# A nanobody against an S4 domain protein from Catenovulum

How does a binder grip a surface where greasy side chains lie among acids and exposed backbone? It has to cover the nonpolar patches while leaving the polar groups with partners. That was the problem posed by this site on an RNA-binding S4 domain-containing protein from an unclassified Catenovulum. All structures and changes in binding described here were computed, not measured.

Target sequence: MNIIVIKQQPIELYKLLKLEALVYGGGEAKMVIADGLVKLNGRTETQKRKKILAGDIIEFNGESFQVELAPDTELTADDLAEVERIKQLRQIEPAEPTTQTAKKPKRRPIQF

Starting nanobody, numbered sequentially along its chain: QVQLVESGGGVVQPGRSLRLSCAASGSIFRIFKMGWYRQAPGKQRELVASIIIRSGRTNYADSVKGRFTISRDNSKNTMYLQMNSLKPEDTAVYYCYANTFGYGGGRKGEGKDYWGQGTQVTVSS

In silico complex, binder last:
Amino acid sequence: MNIIVIKQQPIELYKLLKLEALVYGGGEAKMVIADGLVKLNGRTETQKRKKILAGDIIEFNGESFQVELAPDTELTADDLAEVERIKQLRQIEPAEPTTQTAKKPKRRPIQF
Amino acid sequence: QVQLVESGGGVVQPGRSLRLSCAASGSIFRIFKMGWYRQAPGKQRELVASIIIRSGRTNYADSVKGRFTISRDNSKNTMYLQMNSLKPEDTAVYYCYANTFGYGGGRKGEGKDYWGQGTQVTVSS
């Protein structure tokens, strides 16, 4: 298990790959993410700007990286609020994809 | 194509040191990770140490931590394994390993694993 120490959070996935020298540059980072070669917390991640927080696990090319925040990091109030917003959004996403053998999610009828 | 050639194996007494070398040639610009695996008689091949070439990040098997050091010569495309405080349990064939990953030259490249032919290390009193 590799450890990535970040001095700022949130940080975008493609920038993290570039900063950690896991790719040759931003163009390669975007390509490998778009092609589904990167996992975030066990799930394939295809959004290059996906926000990464301390505690996240990134898998790439047979290696696992645990993200940790540098000791004594002082985040701004804006950054702390953004981290909290991201954590809340993650709690409402499905934990695992399900095999969809059923109908599409239904919408409520609009009454007019 | 990547070719890997190991050297530096031999027979040594317990507590002594050896240094293994692995020279890489061919399409080496695509190498993402290199490492050493070993296989003792009657056992499965196991990872000993690895290094991510561009970042310099290393990983070690627990059985070798503090005794073995993986390193790379920046100018010669050569990886080394310094093996200190050798034990009889380290007796094995040691294989150089490389993994490619690349988007060189356009679309996604094929990642491939490459193996050397192995070099024997024997630790015996």
């Amino acid at each position: 298990m590799n450890i990535i120490v970040i001095k700022q959070q949130p940080i975008e996935l493609y920038k993290l790959l570039k900063l950690e020298a896991l790719v040759y540059g931003g163009g390669e980072a975007k390509m490998v993410i778009a092609d589904g070669l990167v996992k975030l917390n066990g799930r394939t991640e295809t959004q290059k700007r996906k926000k990464i927080l301390a505690g996240d696990i990134i898998e790439f090319n047979g290696e696992s990286f645990q993200v940790e925040l540098a000791p004594d990091t002082e985040l701004t109030a804006d950054d702390l609020a953004e981290v909290e917003r991201i954590k809340q959004l993650r709690q409402i996403e499905p934990a695992e994809p399900t095999t969809q053998t059923a109908k599409k999610p239904k919408r409520r009828p609009i009454q007019f | 194509q990547v070719q890997l050639v190991e050297s530096g194996g031999g027979v040594v007494q317990p507590g002594r040191s050896l240094r293994l070398s692995c020279a890489a040639s061919g399409s080496i610009f695509r190498i993402f990770k290199m490492g050493w695996y070993r296989q003792a008689p009657g056992k499965q091949r196991e990872l000993v140490a690895s290094i991510i070439i561009r970042s310099g990040r290393t990983n070690y098997a627990d059985s070798v931590k503090g005794r073995f050091t993986i390193s790379r010569d920046n100018s010669k495309n050569t990886m080394y394994l310094q093996m200190n405080s050798l034990k009889p349990e380290d007796t094995a064939v040691y294989y150089c390993y490389a993994n490619t990953f690349g988007y060189g030259g356009g679309r996604k490249g094929e990642g491939k694993d490459y193996w050397g032919q192995g070099t024997q290390v024997t630790v015996s009193s």

At the outset, the nanobody's CDR1 reached the target's Tyr24 and Phe60–Glu63 loop. CDR2 extended toward the target's N-terminal strand, and CDR3 lay along the helix bearing Val32. Each mutant was made from, and compared with, the best design so far.

## The helix and the Tyr24 loop

The first mutant, G109A in CDR3, was predicted to bind better than the start. Gly109 had no lasting target contact, whereas alanine grazed the target's Leu37. The binder's Tyr103 left Leu37 and gained a hydrogen bond to the target's Val32 backbone, so the methyl group may have helped settle the loop. Ala109 was kept.

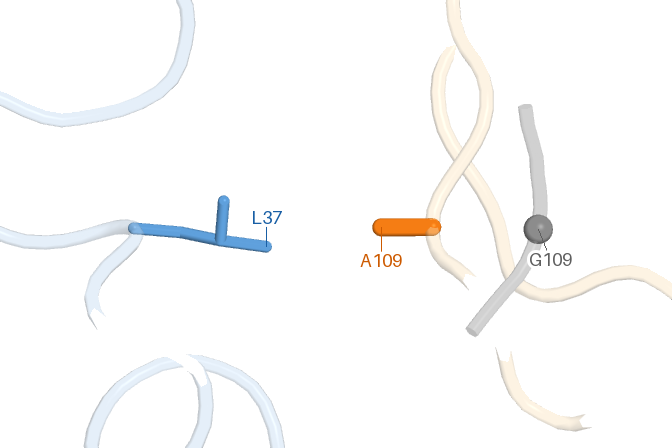
G109A beside the target's Leu37, with the old side chain gray, the new one orange and target residues blue. The close-ups each come from a single predicted structure, whose polar contacts are dashed; the discussion ignores those that don't recur across predictions.

R54Q, in CDR2, scored far below the best design so far. Arg54 had rested against the target's Val23 and Tyr24, and with glutamine the nanobody could not be placed reliably. A shorter, polar side chain may have covered that patch poorly.

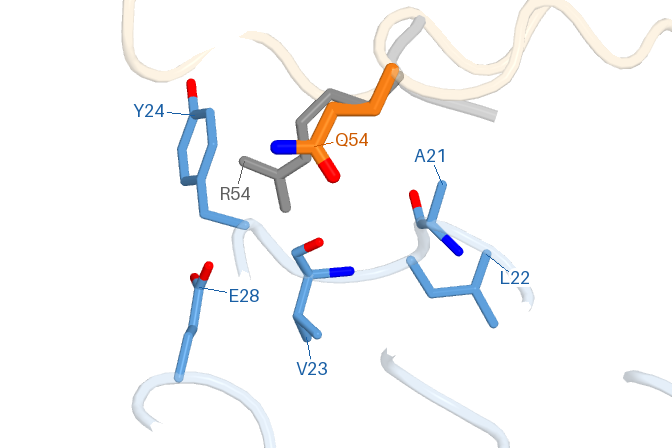
R54Q, overlaid on the earlier pose, near the target's Val23 and Tyr24.

With F101A in CDR3, predicted binding was much worse. Phe101 had bridged the target's Val32, Leu37, Phe60 and Asn61, and the mutant had no dependable binding geometry. A methyl group presumably could not fill the largely nonpolar space left by the ring.

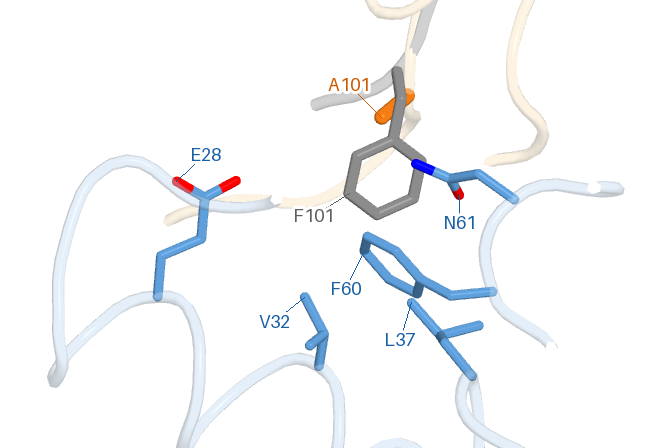
F101A among the target's Val32, Leu37, Phe60 and Asn61.

F29I in CDR1, together with R107L in CDR3, was expected to give a far weaker binder. Phe29 had made a backbone hydrogen bond to the target's Tyr24, while the binder's Arg107 brushed Met31 and Asp35. The new complex was too uncertain to interpret, and neither mutation could be singled out.

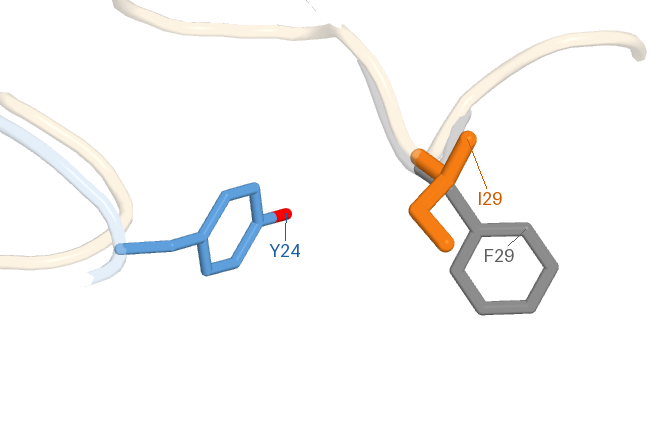
F29I, overlaid on the earlier pose, beside the target's Tyr24.

Y103N, in CDR3, scored far lower. Tyr103 had lain against the target's Met31 and Val32, hydrogen bonding to their backbone and to Asp35. No trustworthy placement emerged with asparagine, which can form hydrogen bonds but probably lacked the reach and broad face to do both jobs.

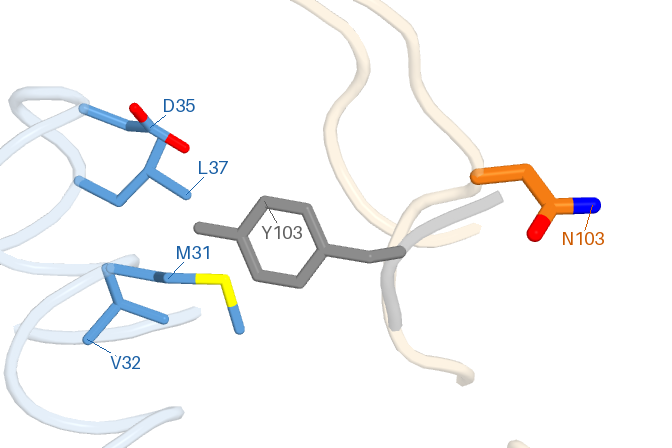
Y103N, overlaid on the earlier pose, by the target's Met31, Val32 and Asp35.

## Asn61 and the Glu20–Tyr24 stretch

The CDR3 mutant N99Q was predicted to bind much worse. Asn99 had hydrogen bonded to the target's Asn61, and glutamine left the docking uncertain. Since the amide was preserved, the extra methylene may have carried it past its partner.

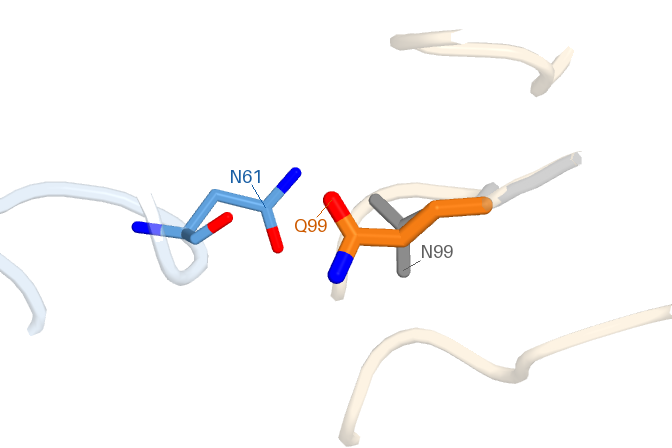
N99Q, overlaid on the earlier pose, next to the target's Asn61.

S55F, in CDR2, scored below the best design so far. Serine had only skimmed the target's Glu20, Ala21 and Leu22, while phenylalanine pressed against Ile4, Glu20, Leu22 and Phe65. But the binder's Arg57 lost its salt bridge to Glu20 and its hydrogen bond to the Ile3 backbone. The ring apparently gained its contacts at a neighbor's expense.

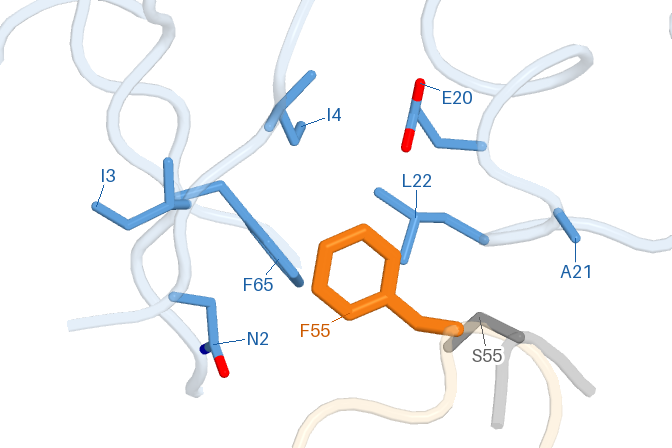
S55F among the target's Ile4, Glu20, Leu22 and Phe65.

R54K was expected to be a much weaker binder. Arginine's contacts with the target's Val23 and Tyr24 gave way to an unreliable model of the complex. Positive charge alone seemed insufficient, perhaps because lysine lacks the flat guanidinium group that can lie against a ring.

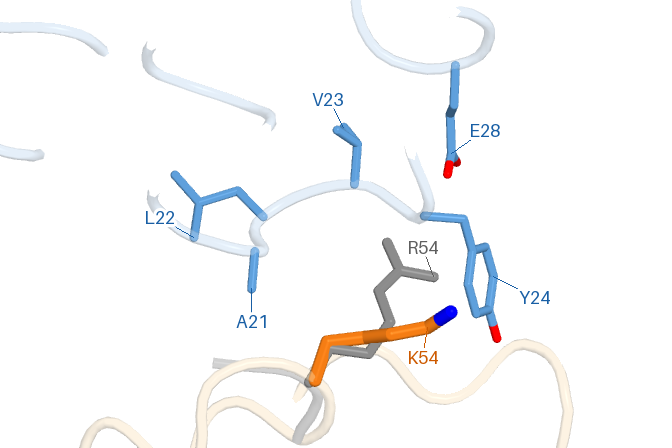
R54K, overlaid on the earlier pose, near the target's Val23 and Tyr24.

For S55A, the prediction was better binding. Alanine made the same light contacts as serine with the target's Glu20, Ala21 and Leu22, so the contacts did not explain the gain. Possibly it spared a hydroxyl from partial burial while staying small enough to leave the binder's Arg57 undisturbed. Ala55 joined Ala109.

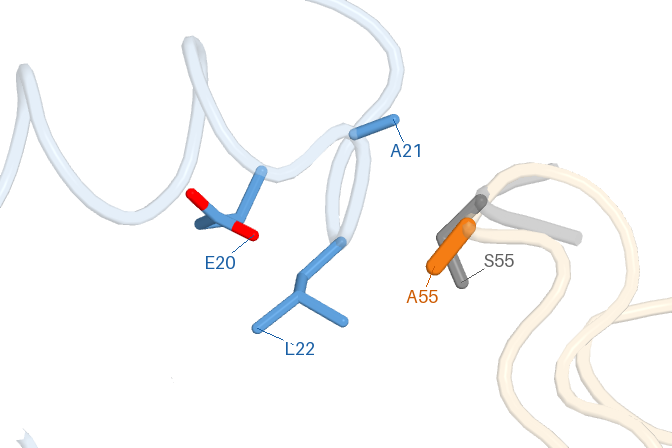
S55A beside the target's Glu20, Ala21 and Leu22.

## CDR1 and the Phe60–Phe65 hairpin

R30S, in CDR1, scored far below the best design so far. Arg30 had merely grazed the target's Tyr24, and serine made no steady contact. The binder's Arg57 also lost touch with the target's Asn2. These modest changes hardly explained such a drop, though losing positive charge near an acidic surface may have contributed.

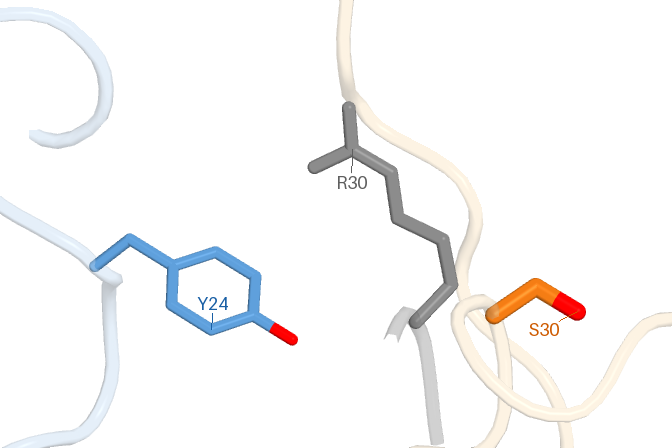
R30S near the target's Tyr24.

F29W was predicted to bind far worse. Tryptophan preserved the backbone hydrogen bond to the target's Tyr24 but lost the close packing that Phe29 had against it in the preceding design. The larger ring may have fitted awkwardly, although the contacts left the size of the penalty unexplained.

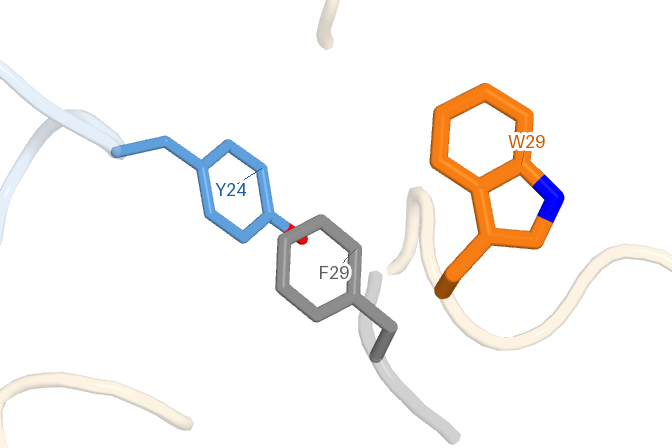
F29W beside the target's Tyr24.

The double mutant I52L and G111S was expected to be a stronger binder. In CDR2, leucine sat against the target's Glu63 and Phe65, just as isoleucine had. In CDR3, Gly111 had made no regular contact, whereas serine hydrogen bonded to the target's Asn61. That bond offered a plausible reason, but the pair could not separate the credit. Both mutations were carried forward.

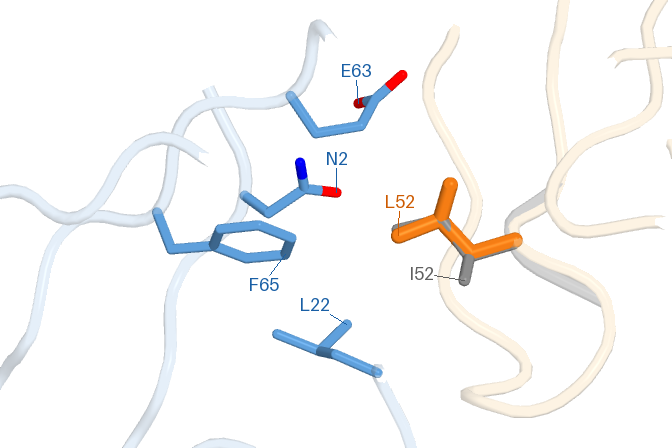
I52L by the target's Glu63 and Phe65, with the old binder overlaid on the new pose.

R30K scored about level with the best design so far and was not adopted. Lysine gave up arginine's glancing contact with the target's Tyr24, as serine had, without the penalty. This suggested that charge or length mattered more here than that contact.

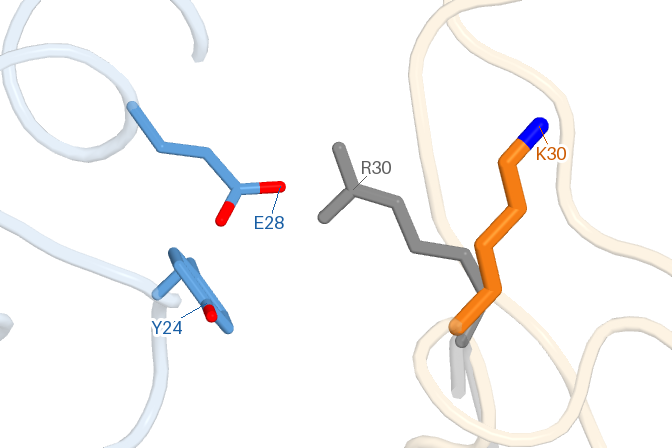
R30K near the target's Tyr24 and Glu28.

With S111D, the nanobody was predicted to bind much worse. Serine's hydrogen bond to the target's Asn61 disappeared, and aspartate only brushed Asn61 and the target's own Arg107. The binder's Arg57 also lost contact with Ile4. A carboxylate cannot donate a hydrogen bond as a hydroxyl can, and may have been costly to shield from water.

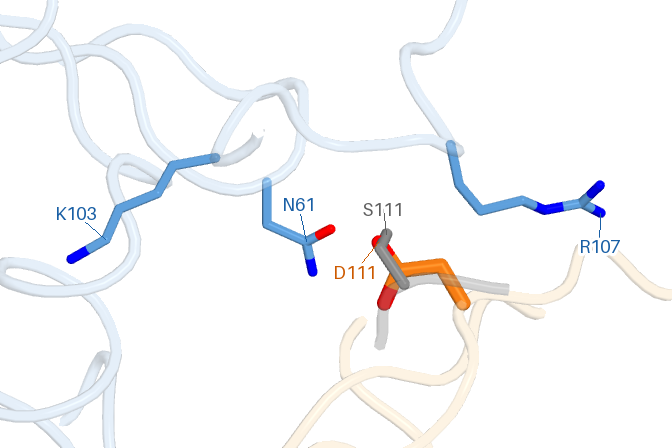
S111D near the target's Asn61, Lys103 and Arg107.

F32R in CDR1, combined with G102S in CDR3, scored far lower. Phe32 had covered the target's Phe60, Asn61 and Glu63, while Gly102 lightly touched Glu28. No convincing complex was obtained. Replacing a ring with a charge could have been responsible, as could restricting the loop by removing glycine.

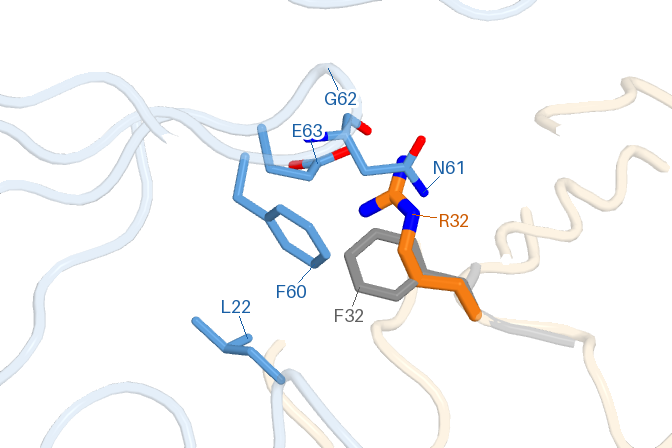
F32R, overlaid on the earlier pose, by the target's Phe60, Asn61 and Glu63.

## Around Tyr24 and Phe65

R54M left predicted binding essentially unchanged, and arginine stayed. By then, Arg54 lay against the target's Tyr24 and hydrogen bonded to it and to the Leu22 backbone. Methionine traded those bonds for nonpolar contact with Ala21, Val23 and Tyr24, while the binder's Arg57 lost contact with Ile4. Charge therefore seemed dispensable here. Methionine may have covered the patch better than the polar tips of glutamine or lysine, though those were tried in an earlier design.

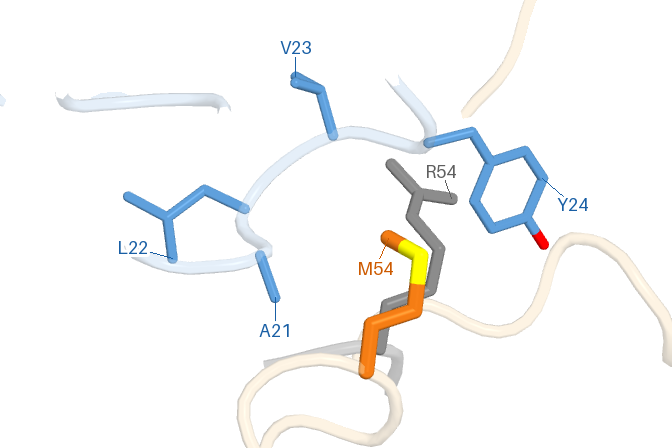
R54M against the target's Ala21, Val23 and Tyr24.

F29Q, paired with the reversion L52I, scored about the same as the best design so far and was not kept. Gln29 retained the backbone hydrogen bond to the target's Tyr24, and Ile52 met Glu63 and Phe65 as leucine had. Unless the two effects cancelled, position 29 did not require a ring and the two isomers were similarly suitable at 52.

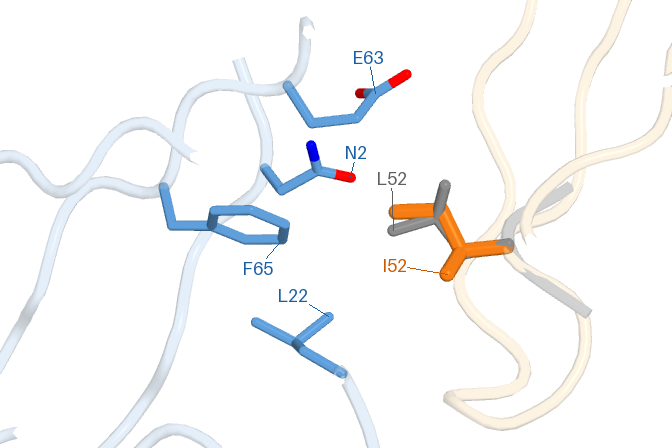
L52I beside the target's Glu63 and Phe65.

## What the target wants

The best design overall carried I52L, S55A, G109A and G111S. It had a confidently modelled interface and was predicted to bind far better than the start.

Final nanobody: QVQLVESGGGVVQPGRSLRLSCAASGSIFRIFKMGWYRQAPGKQRELVASILIRAGRTNYADSVKGRFTISRDNSKNTMYLQMNSLKPEDTAVYYCYANTFGYGGGRKAESKDYWGQGTQVTVSS

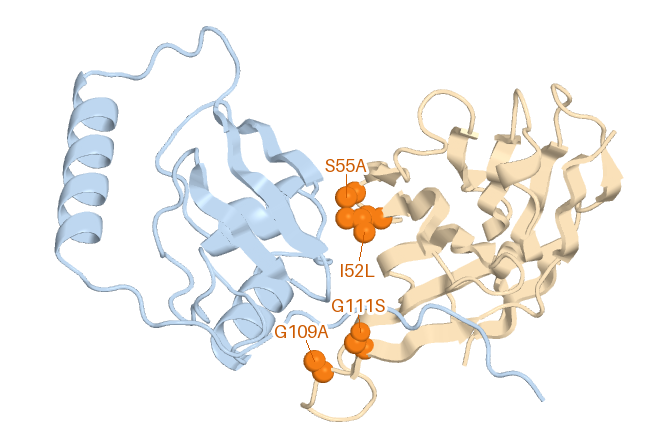
The whole final complex, with the target pale blue, the binder pale orange and side chains that differ from the start as orange spheres.

The predictions favored aromatic side chains in CDR3: Phe101 between the target's Val32, Leu37 and Phe60, and Tyr103 along the helix, bonding to Asp35. The target's Asn61 was best served by short, neutral hydrogen bonding partners, Asn99 and Ser111. The binder's Phe32 covered the same loop, though it was never changed alone.

Near the target's Tyr24, the models favored arginine or methionine at binder position 54, arginine or lysine at 30, and a preserved backbone bond from 29. Leucine or isoleucine at 52 suited the target's Phe65, and alanine was preferred at 55 and 109. The binder's Lys33 and Arg57, never mutated, formed salt bridges with the target's Glu63 and Glu20.

The predictions argued against shrinking the rings at 101 and 103, lengthening Asn99, adding bulk at 29 or 55, or placing serine at 30, glutamine or lysine at 54, or an acid at 111. They favored small refinements that left the existing aromatic and polar contacts room to form.